# An antibody Fv against a Lachnospiraceae acyltransferase

Target, an acyltransferase from Lachnospiraceae (possibly one domain of it), whose residues carry no prefix: MTTGPCYIKIIENAKCRIGDKVFMNHNCSITCAKEITIGGNCNLANNIVIVDHDHNIGDTGVVAGLNSKLIYIGNNVWIGANVTILKGVIIGDDAIVAAGAVVRQDIPNCEIWGGVPARKICKLGERYVN

Starting Fv, with heavy (H:) and light (L:) chains each numbered sequentially: VH: EVQLQESGPSLVKPSQTLSLTCSVTGDSISDDSLSWIRKFPGNKLEYMGYIDQNGNTYYHPSLKSRISITRDTSKNQHYLQLSSVTTEDTATYYCANENMSYWGEGTLVTVSA VL: DIVLTQSPATLSVTPGDSVSLSCRASQSVRNSLHWYQQKSHESPRLLIKYAKFLASGIPSRFSGSGSGTDFTLSINSVETEDFGMYFCQQSDSNPYTFGGGTKLEIK

Co-folded model of the target and the binder:
């Protein structure tokens, strides 16, 4: 389900899978050159960018070809507005990504991450232990 | 890319405090969360705890009364202290980044009279 | 604490064989199960993250499967550099825990 226009581009034989009960707000952009999976019950706020590749860099700048690594987003993930998810990232179940983050590392289950680049803010339930 | 190196004494006497340093070098994630793990004789691995980028710590419940994990972000160093050691604390000690994709070389610490 | 039980404890094989190593968790760890290799005199090396995703630089002859409580590491056509210890580790719940390991050795 989406509340407005979203852009999904799949290059050649790339695979993009979106699970059940995924909500996407407007202006989300998914560009898939290898493989992007989004699990069920995820909530994606507006202006999210998910890209599983970047261009190769040669001695004089950008050159032909793509450097692609799959992206996997688990179940029940909340992704805040204006988040960018970069190639190779694995986001665990029940994770929360704060608005404006640039995610270039894996996010474990049940953790809140934010910032540029995204870093751990806390793990859900840890306040209860200490 | 990221390099981790443990340092400290290789021999510690019982009842003393074991103190180790983890030095982190490399590109972009050198001051992220850091974990301490130890490997006992017999290949048993134990996760000891971590410190995150905000200075918050988690300690294994069995070690909580004896362990301290701290850091100095200006030196890119993390520290492990384990007080009141016994011969059962003899192990190879490792530091690793939070997702344990990069590990230090490990340092053997022997607790012996 | 979540107990991870690895089997077999030792697996003797000839290079070229294909093998499977088992890790069973005492309760569900969802997909938060990771596999490490440790060769003699080396540090652990991450092989598989989140049950099935290859870590950077790991050969495609390694693969992982499973979820919940039952997990498998597979090595298709074992090479001589693959001999050593293999550990599973869960990051679903604190404290993180490791399995007891499987030794892969030459027959």
């Amino acid at each position: 389900m989406t509340t407005g226009p979203c852009y999904i581009k799949i290059i050649e034989n790339a695979k993009c899978r979106i699970g059940d009960k995924v909500f996407m707000n407007h202006n989300c952009s998914i560009t898939c050159a290898k493989e992007i999976t989004i699990g069920g019950n995820c909530n994606l706020a507006n202006n999210i960018v998910i890209v599983d590749h970047d261009h190769n860099i040669g001695d004089t700048g950008v050159v032909a070809g793509l450097n692609s690594k799959l992206i996997y987003i688990g179940n029940n993930v909340w992704i805040g507005a204006n988040v960018t998810i970069l190639k190779g990232v694995i986001i665990g179940d029940d994770a929360i990504v704060a608005a404006g983050a640039v995610v270039r590392q894996d996010i474990p289950n049940c953790e809140i991450w934010g910032g540029v680049p995204a870093r751990k803010i806390c793990k859900l339930g840890e306040r209860y232990v200490n | 890319e990221v390099q981790l190196q443990e340092s400290g004494p290789s021999l510690v006497k019982p009842s003393q405090t074991l103190s180790l340093t983890c030095s982190v070098t490399g590109d972009s994630i050198s001051d992220d969360s850091l974990s301490w793990i130890r490997k006992f004789p017999g290949n048993k691995l134990e996760y000891m705890g971590y410190i995150d980028q905000n200075g918050n710590t988690y300690y294994h419940p069995s070690l909580k009364s004896r362990i301290s994990i701290t850091r100095d972000t200006s030196k890119n160093q993390h520290y492990l202290q384990l007080s009141s050691v016994t011969t059962e604390d003899t192990a190879t000690y490792y530091c690793a980044n939070e997702n344990m994709s990069y590990w230090g070389e490990g340092t053997l610490v022997t607790v012996s009279a | 604490d979540i107990v991870l039980t690895q089997s077999p404890a030792t697996l003797s094989v000839t290079p070229g064989d294909s093998v499977s190593l088992s890790c069973r968790a005492s309760q569900s760890v969802r997909n938060s199960l990771h596999w490490y290799q440790q060769k003699s005199h080396e540090s652990p090396r991450l092989l598989i993250k989140y049950a099935k995703f290859l870590a950077s630089g790991i050969p495609s002859r390694f693969s992982g499967s499973g979820s919940g409580t039952d997990f498998t590491l597979s090595i298709n056509s074992v090479e001589t550099e693959d001999f050593g210890m293999y550990f599973c580790q869960q990051s679903d719940s604190n404290p993180y825990t490791f399995g007891g390991g499987t030794k892969l050795e030459i027959k």

All structures and effects on binding described here were predicted by computation, not measured.

## CDR-L2 at L70, Y72 and I90

The first mutant was L:Y50V/L:F53L. In the starting design, which served as the reference, L:Y50 lay against I90 and D106, and L:F53 covered L70, Y72 and I90. The mutant scored level with the reference and was not kept. The pose shifted, L:V50 met Y72 instead, and L:L53 retained all three hydrophobic partners. A new salt bridge from H:D52 to K120 may have offset what the smaller side chains gave up.

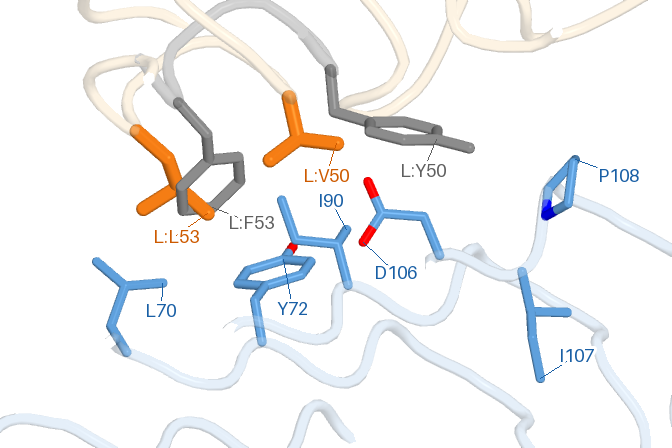
L:Y50V and L:F53L near L70, Y72, I90 and D106, with old side chains in gray, new ones in orange and target residues in blue. These views use one predicted model apiece and draw its polar contacts as dashes; the text follows the consensus of the predictions, so the two can differ.

## The heavy-chain loops around R119 and K120

In H:D31Y/H:Q53H/H:N99Q, the old H:D31 formed a salt bridge with R119. H:Q53 rested on R119 and K120 and hydrogen-bonded to the K120 backbone, while H:N99 grazed D106. This mutant came out ahead in the prediction and became the reference. H:Y31 had no lasting contact, H:H53 stayed against R119, and H:Q99 brushed Q105 and W113. These contacts do not explain the gain, though the salt bridge from position 31 was evidently dispensable.

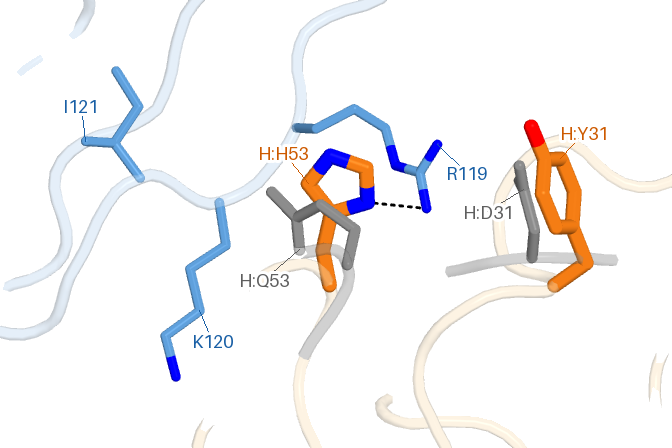
H:Q53H and H:D31Y beside R119, K120 and I121.

H:H53Y/H:E98Y/L:K49N replaced the histidine on R119, a glutamate just reaching K120, and a framework lysine paired with D106. The prediction put it even with the reference, which stayed. H:Y53 still lay on R119. H:Y98 settled against P108, E111, W113 and K120, hydrogen-bonding to E111 and K120, and L:N49 held D106 by a hydrogen bond. The added contacts and the lost charge pair may have cancelled out.

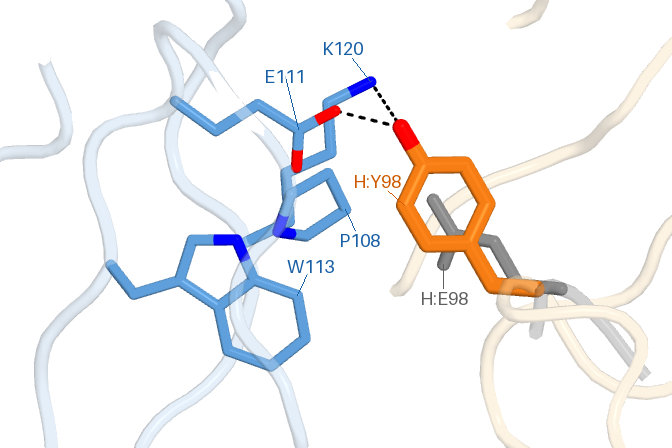
H:E98Y among P108, E111, W113 and K120.

H:S30T/H:N56R changed two residues with no regular hold on the target. The pair scored above the reference and was carried forward. H:T30 lightly touched Q105 and R119, while H:R56 hydrogen-bonded to the I121 backbone and lay against Y128. Arginine's length plausibly bridged a gap that asparagine could not, although neither change was tested alone.

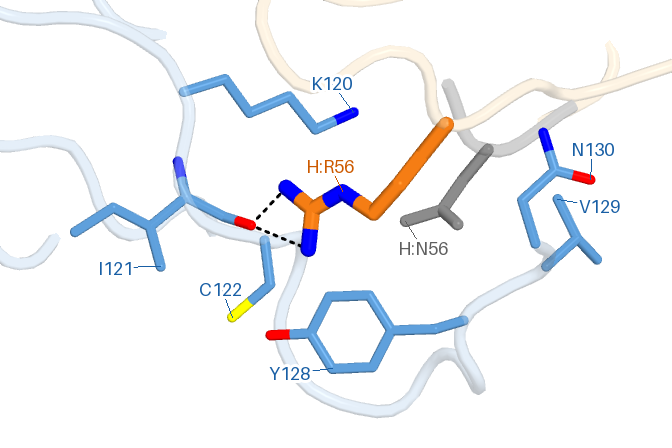
H:N56R near I121 and Y128.

H:D32W altered an aspartate that formed a salt bridge with R119. It came out behind in the prediction and was dropped. The tryptophan found no stable partner. H:Y31 took up contact with R119, but H:I29 left R104 and P117. The bulky ring probably disturbed CDR-H1 as well as removing a charge suited to this basic surface.

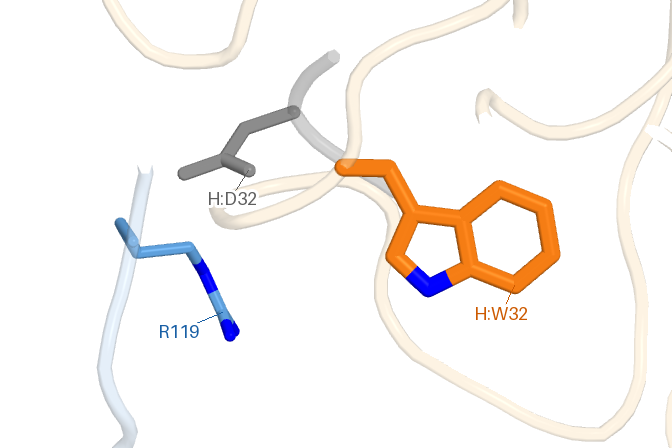
H:D32W beside R119.

H:Y58G stripped the side chain from a CDR-H2 tyrosine that did not consistently reach the target. The score was essentially unchanged, and the reference stood. The glycine skimmed N130, and H:I29 lost touch with R104. The ring apparently contributed little.

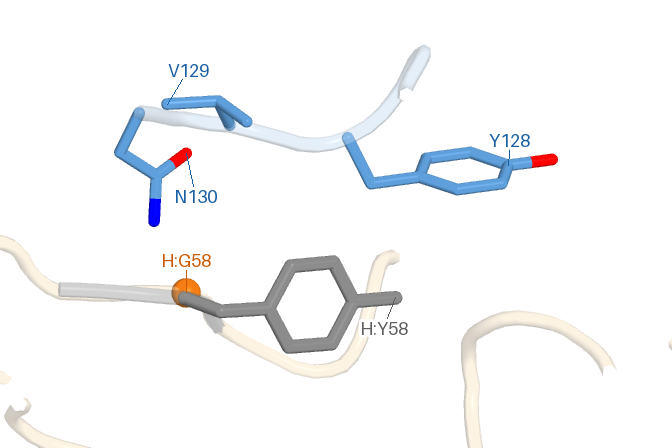
H:Y58G near Y128, V129 and N130.

H:I29S/H:D32G/L:Y50L involved both chains. H:I29 sat against R104 and P117 and hydrogen-bonded through its backbone to R119, H:D32 paired with R119, and L:Y50 lay on I90 and D106. This mutant scored far below the reference and was discarded. H:S29 kept the backbone bond and added a hydrogen bond to R104, but H:G32 made no lasting contact and L:L50 only grazed I90. Thinning both sides of the interface at once was the likely cost, with no single change isolated.

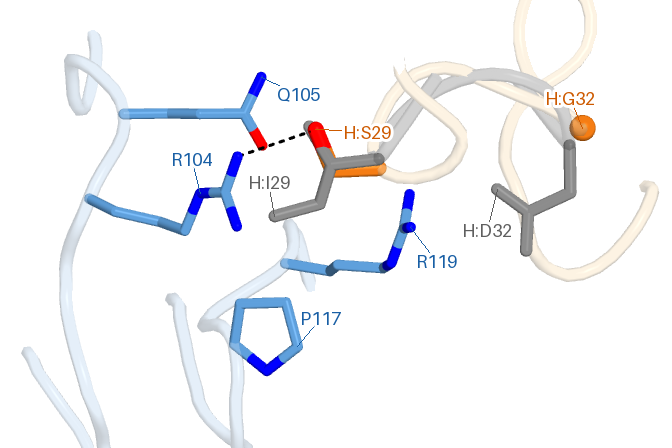
H:I29S and H:D32G near R104, Q105, P117 and R119.

## CDR-H1, CDR-L1 and CDR-L3

H:I29D/L:R30N/L:N31V changed that same isoleucine, along with an arginine paired with D94 and an asparagine at the edge of Y72. The mutant fell behind in the prediction and was not adopted. H:D29 only brushed R104 and R119 despite its complementary charge. L:N30 just reached N109, L:V31 had no regular partner, and L:K49 fitted less closely against D106. Losing the D94 salt bridge, the isoleucine's nonpolar bulk, or both could account for the decline.

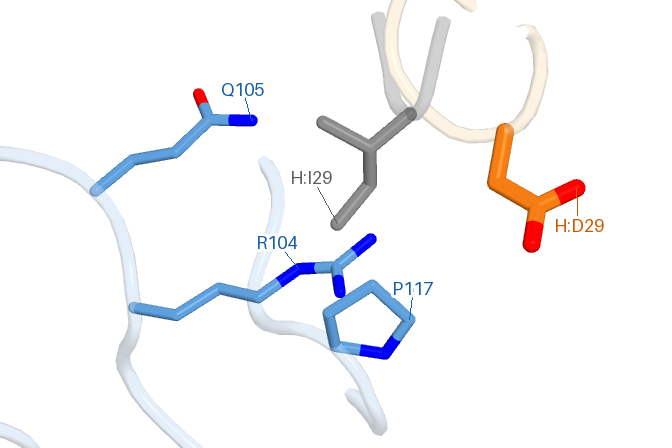
H:I29D near R104, Q105 and P117.

L:D92E lengthened a CDR-L3 residue whose backbone hydrogen-bonded to K123. This single change scored above the reference and took its place. The glutamate hydrogen-bonded to N109, and L:R30 also settled against N109, while H:I29 released R104 and P117. The extra methylene probably brought the carboxylate within reach of the asparagine amide, though that bond did not persist in every later model.

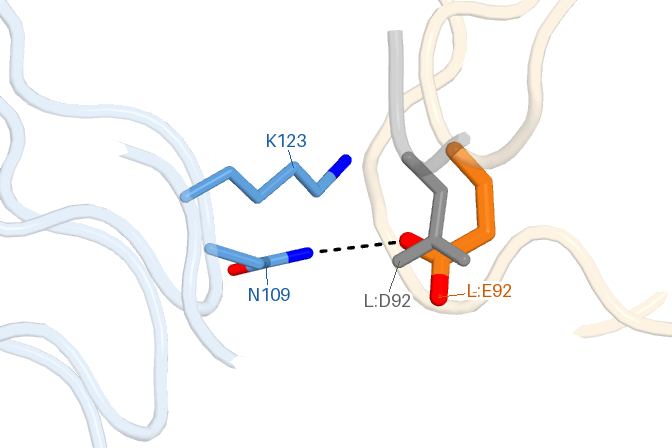
L:D92E with N109 and K123.

## CDR-H3 and the surrounding loops

Of the residues changed in H:L34W/H:E98G/H:M100L, only H:E98 met the target, lightly, at W113 and K120. The mutant came out ahead in the prediction, and all three changes were kept. None of the new residues made a lasting target contact. Elsewhere, the H:T30 backbone bonded to R119 and H:Y31 came to rest on P117. The H:D32 salt bridge was lost, as were an H:H53 bond to the K120 backbone and the H:R56 contact with Y128. The benefit may have been indirect, through reshaped loops or the removal of a negative charge that had started out near E111.

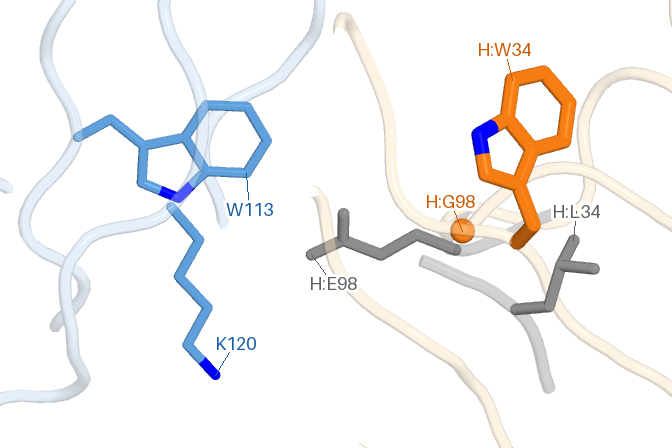
H:E98G and H:L34W, shown with W113 and K120.

L:S56G removed a CDR-L2 hydroxyl from a residue hydrogen-bonded to K69. It scored neither above nor below the reference and was set aside. The glycine remained only in faint contact with K69, suggesting that the bond was worth little.

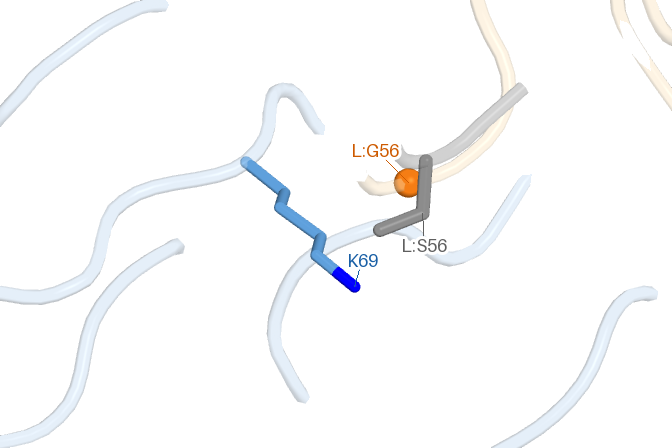
L:S56G beside K69.

H:Y31D/H:H53Y/H:G98S changed the tyrosine on P117, the histidine on R119 and a glycine that stood clear of the target. It scored below the reference, which was retained. H:D31 lay against R119 with no salt bridge, H:Y53 contacted R119 and K120 and bonded to the K120 backbone, and H:S98 found no partner. L:K49 lost a hydrogen bond to the G88 backbone. Giving up the ring against proline may have mattered, consistent with the earlier gain that included H:D31Y, but neither mutant isolated it.

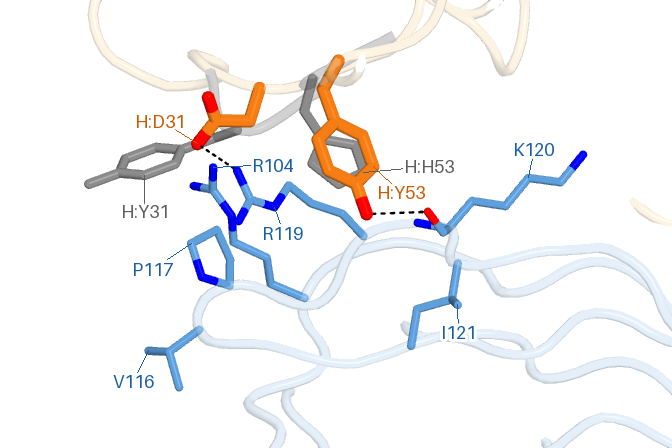
H:Y31D and H:H53Y around P117, R119 and K120.

## The hydrophobic patch under L:F53

L:F53I replaced the ring spanning L70, Y72 and I90. The prediction placed it behind the reference, so the phenylalanine stayed. Isoleucine held only I90, and L:K49 again lost its bond to G88. A side chain branched next to the backbone seemed unable to span the patch, which leucine had managed in a shifted pose.

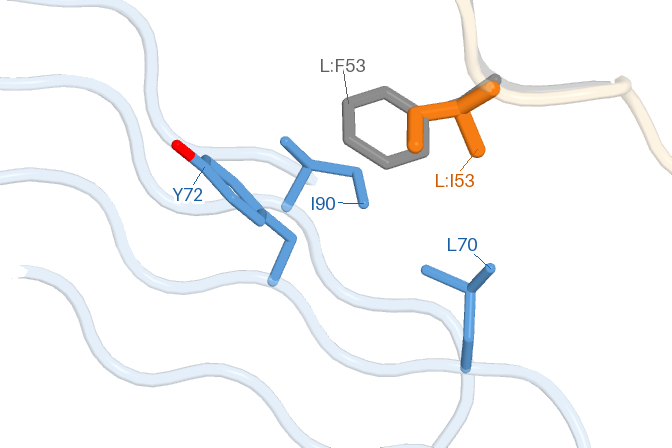
L:F53I at L70, Y72 and I90.

H:D32E/L:F53Y changed the same ring and an aspartate that by then only brushed Q105 and R119. This mutant scored below the reference and was not carried forward. H:E32 lay against Q105 and hydrogen-bonded to it, and L:Y53 retained all three partners. The contacts offer no explanation, and either change could have been responsible.

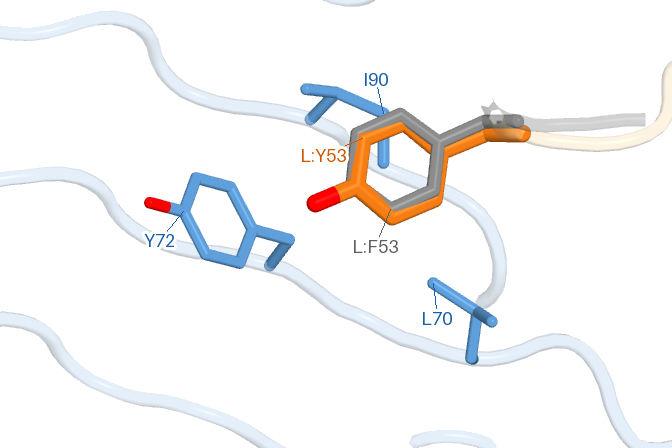
L:F53Y at L70, Y72 and I90.

## The interface as a whole

The best design carried H:S30T/H:D31Y/H:L34W/H:Q53H/H:N56R/H:E98G/H:N99Q/H:M100L/L:D92E. It scored far above the starting Fv, and its interface was predicted with confidence.

Final sequence: VH: EVQLQESGPSLVKPSQTLSLTCSVTGDSITYDSWSWIRKFPGNKLEYMGYIDHNGRTYYHPSLKSRISITRDTSKNQHYLQLSSVTTEDTATYYCANGQLSYWGEGTLVTVSA VL: DIVLTQSPATLSVTPGDSVSLSCRASQSVRNSLHWYQQKSHESPRLLIKYAKFLASGIPSRFSGSGSGTDFTLSINSVETEDFGMYFCQQSESNPYTFGGGTKLEIK

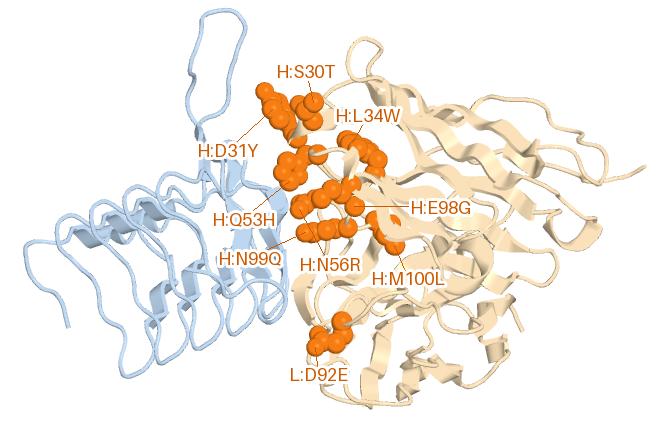
The whole final complex, with the target in pale blue, the binder in pale orange and side chains that differ from the start as orange spheres.

The predictions favor a hydrophobic side chain at L:53 that spans L70, Y72 and I90, with phenylalanine the best supported, beside L:Y50 on I90 and D106. The best model surrounded this patch with polar partners: L:K49 paired with D106, L:R30 paired with D94, and L:N31 and L:S32 hydrogen-bonded to N109. At L:92, whose backbone bonded to K123, glutamate was favored over aspartate.

On the heavy chain, the favored arrangement placed rings on P117 and R119 (H:Y31 and H:H53), an acid at R104 (H:D27), and backbone hydrogen bonds from H:T30 to R119 and from H:Q99 to the D106 main chain. Most of these roles were not tested singly. H:Y58 and L:S56 tolerated glycine.

The predictions argue against tryptophan at H:32 and isoleucine at L:53. Less specifically, they disfavor combinations that put a small polar residue at H:29 while also giving up L:Y50 or L:R30. Added contacts alone did not reliably raise predicted binding.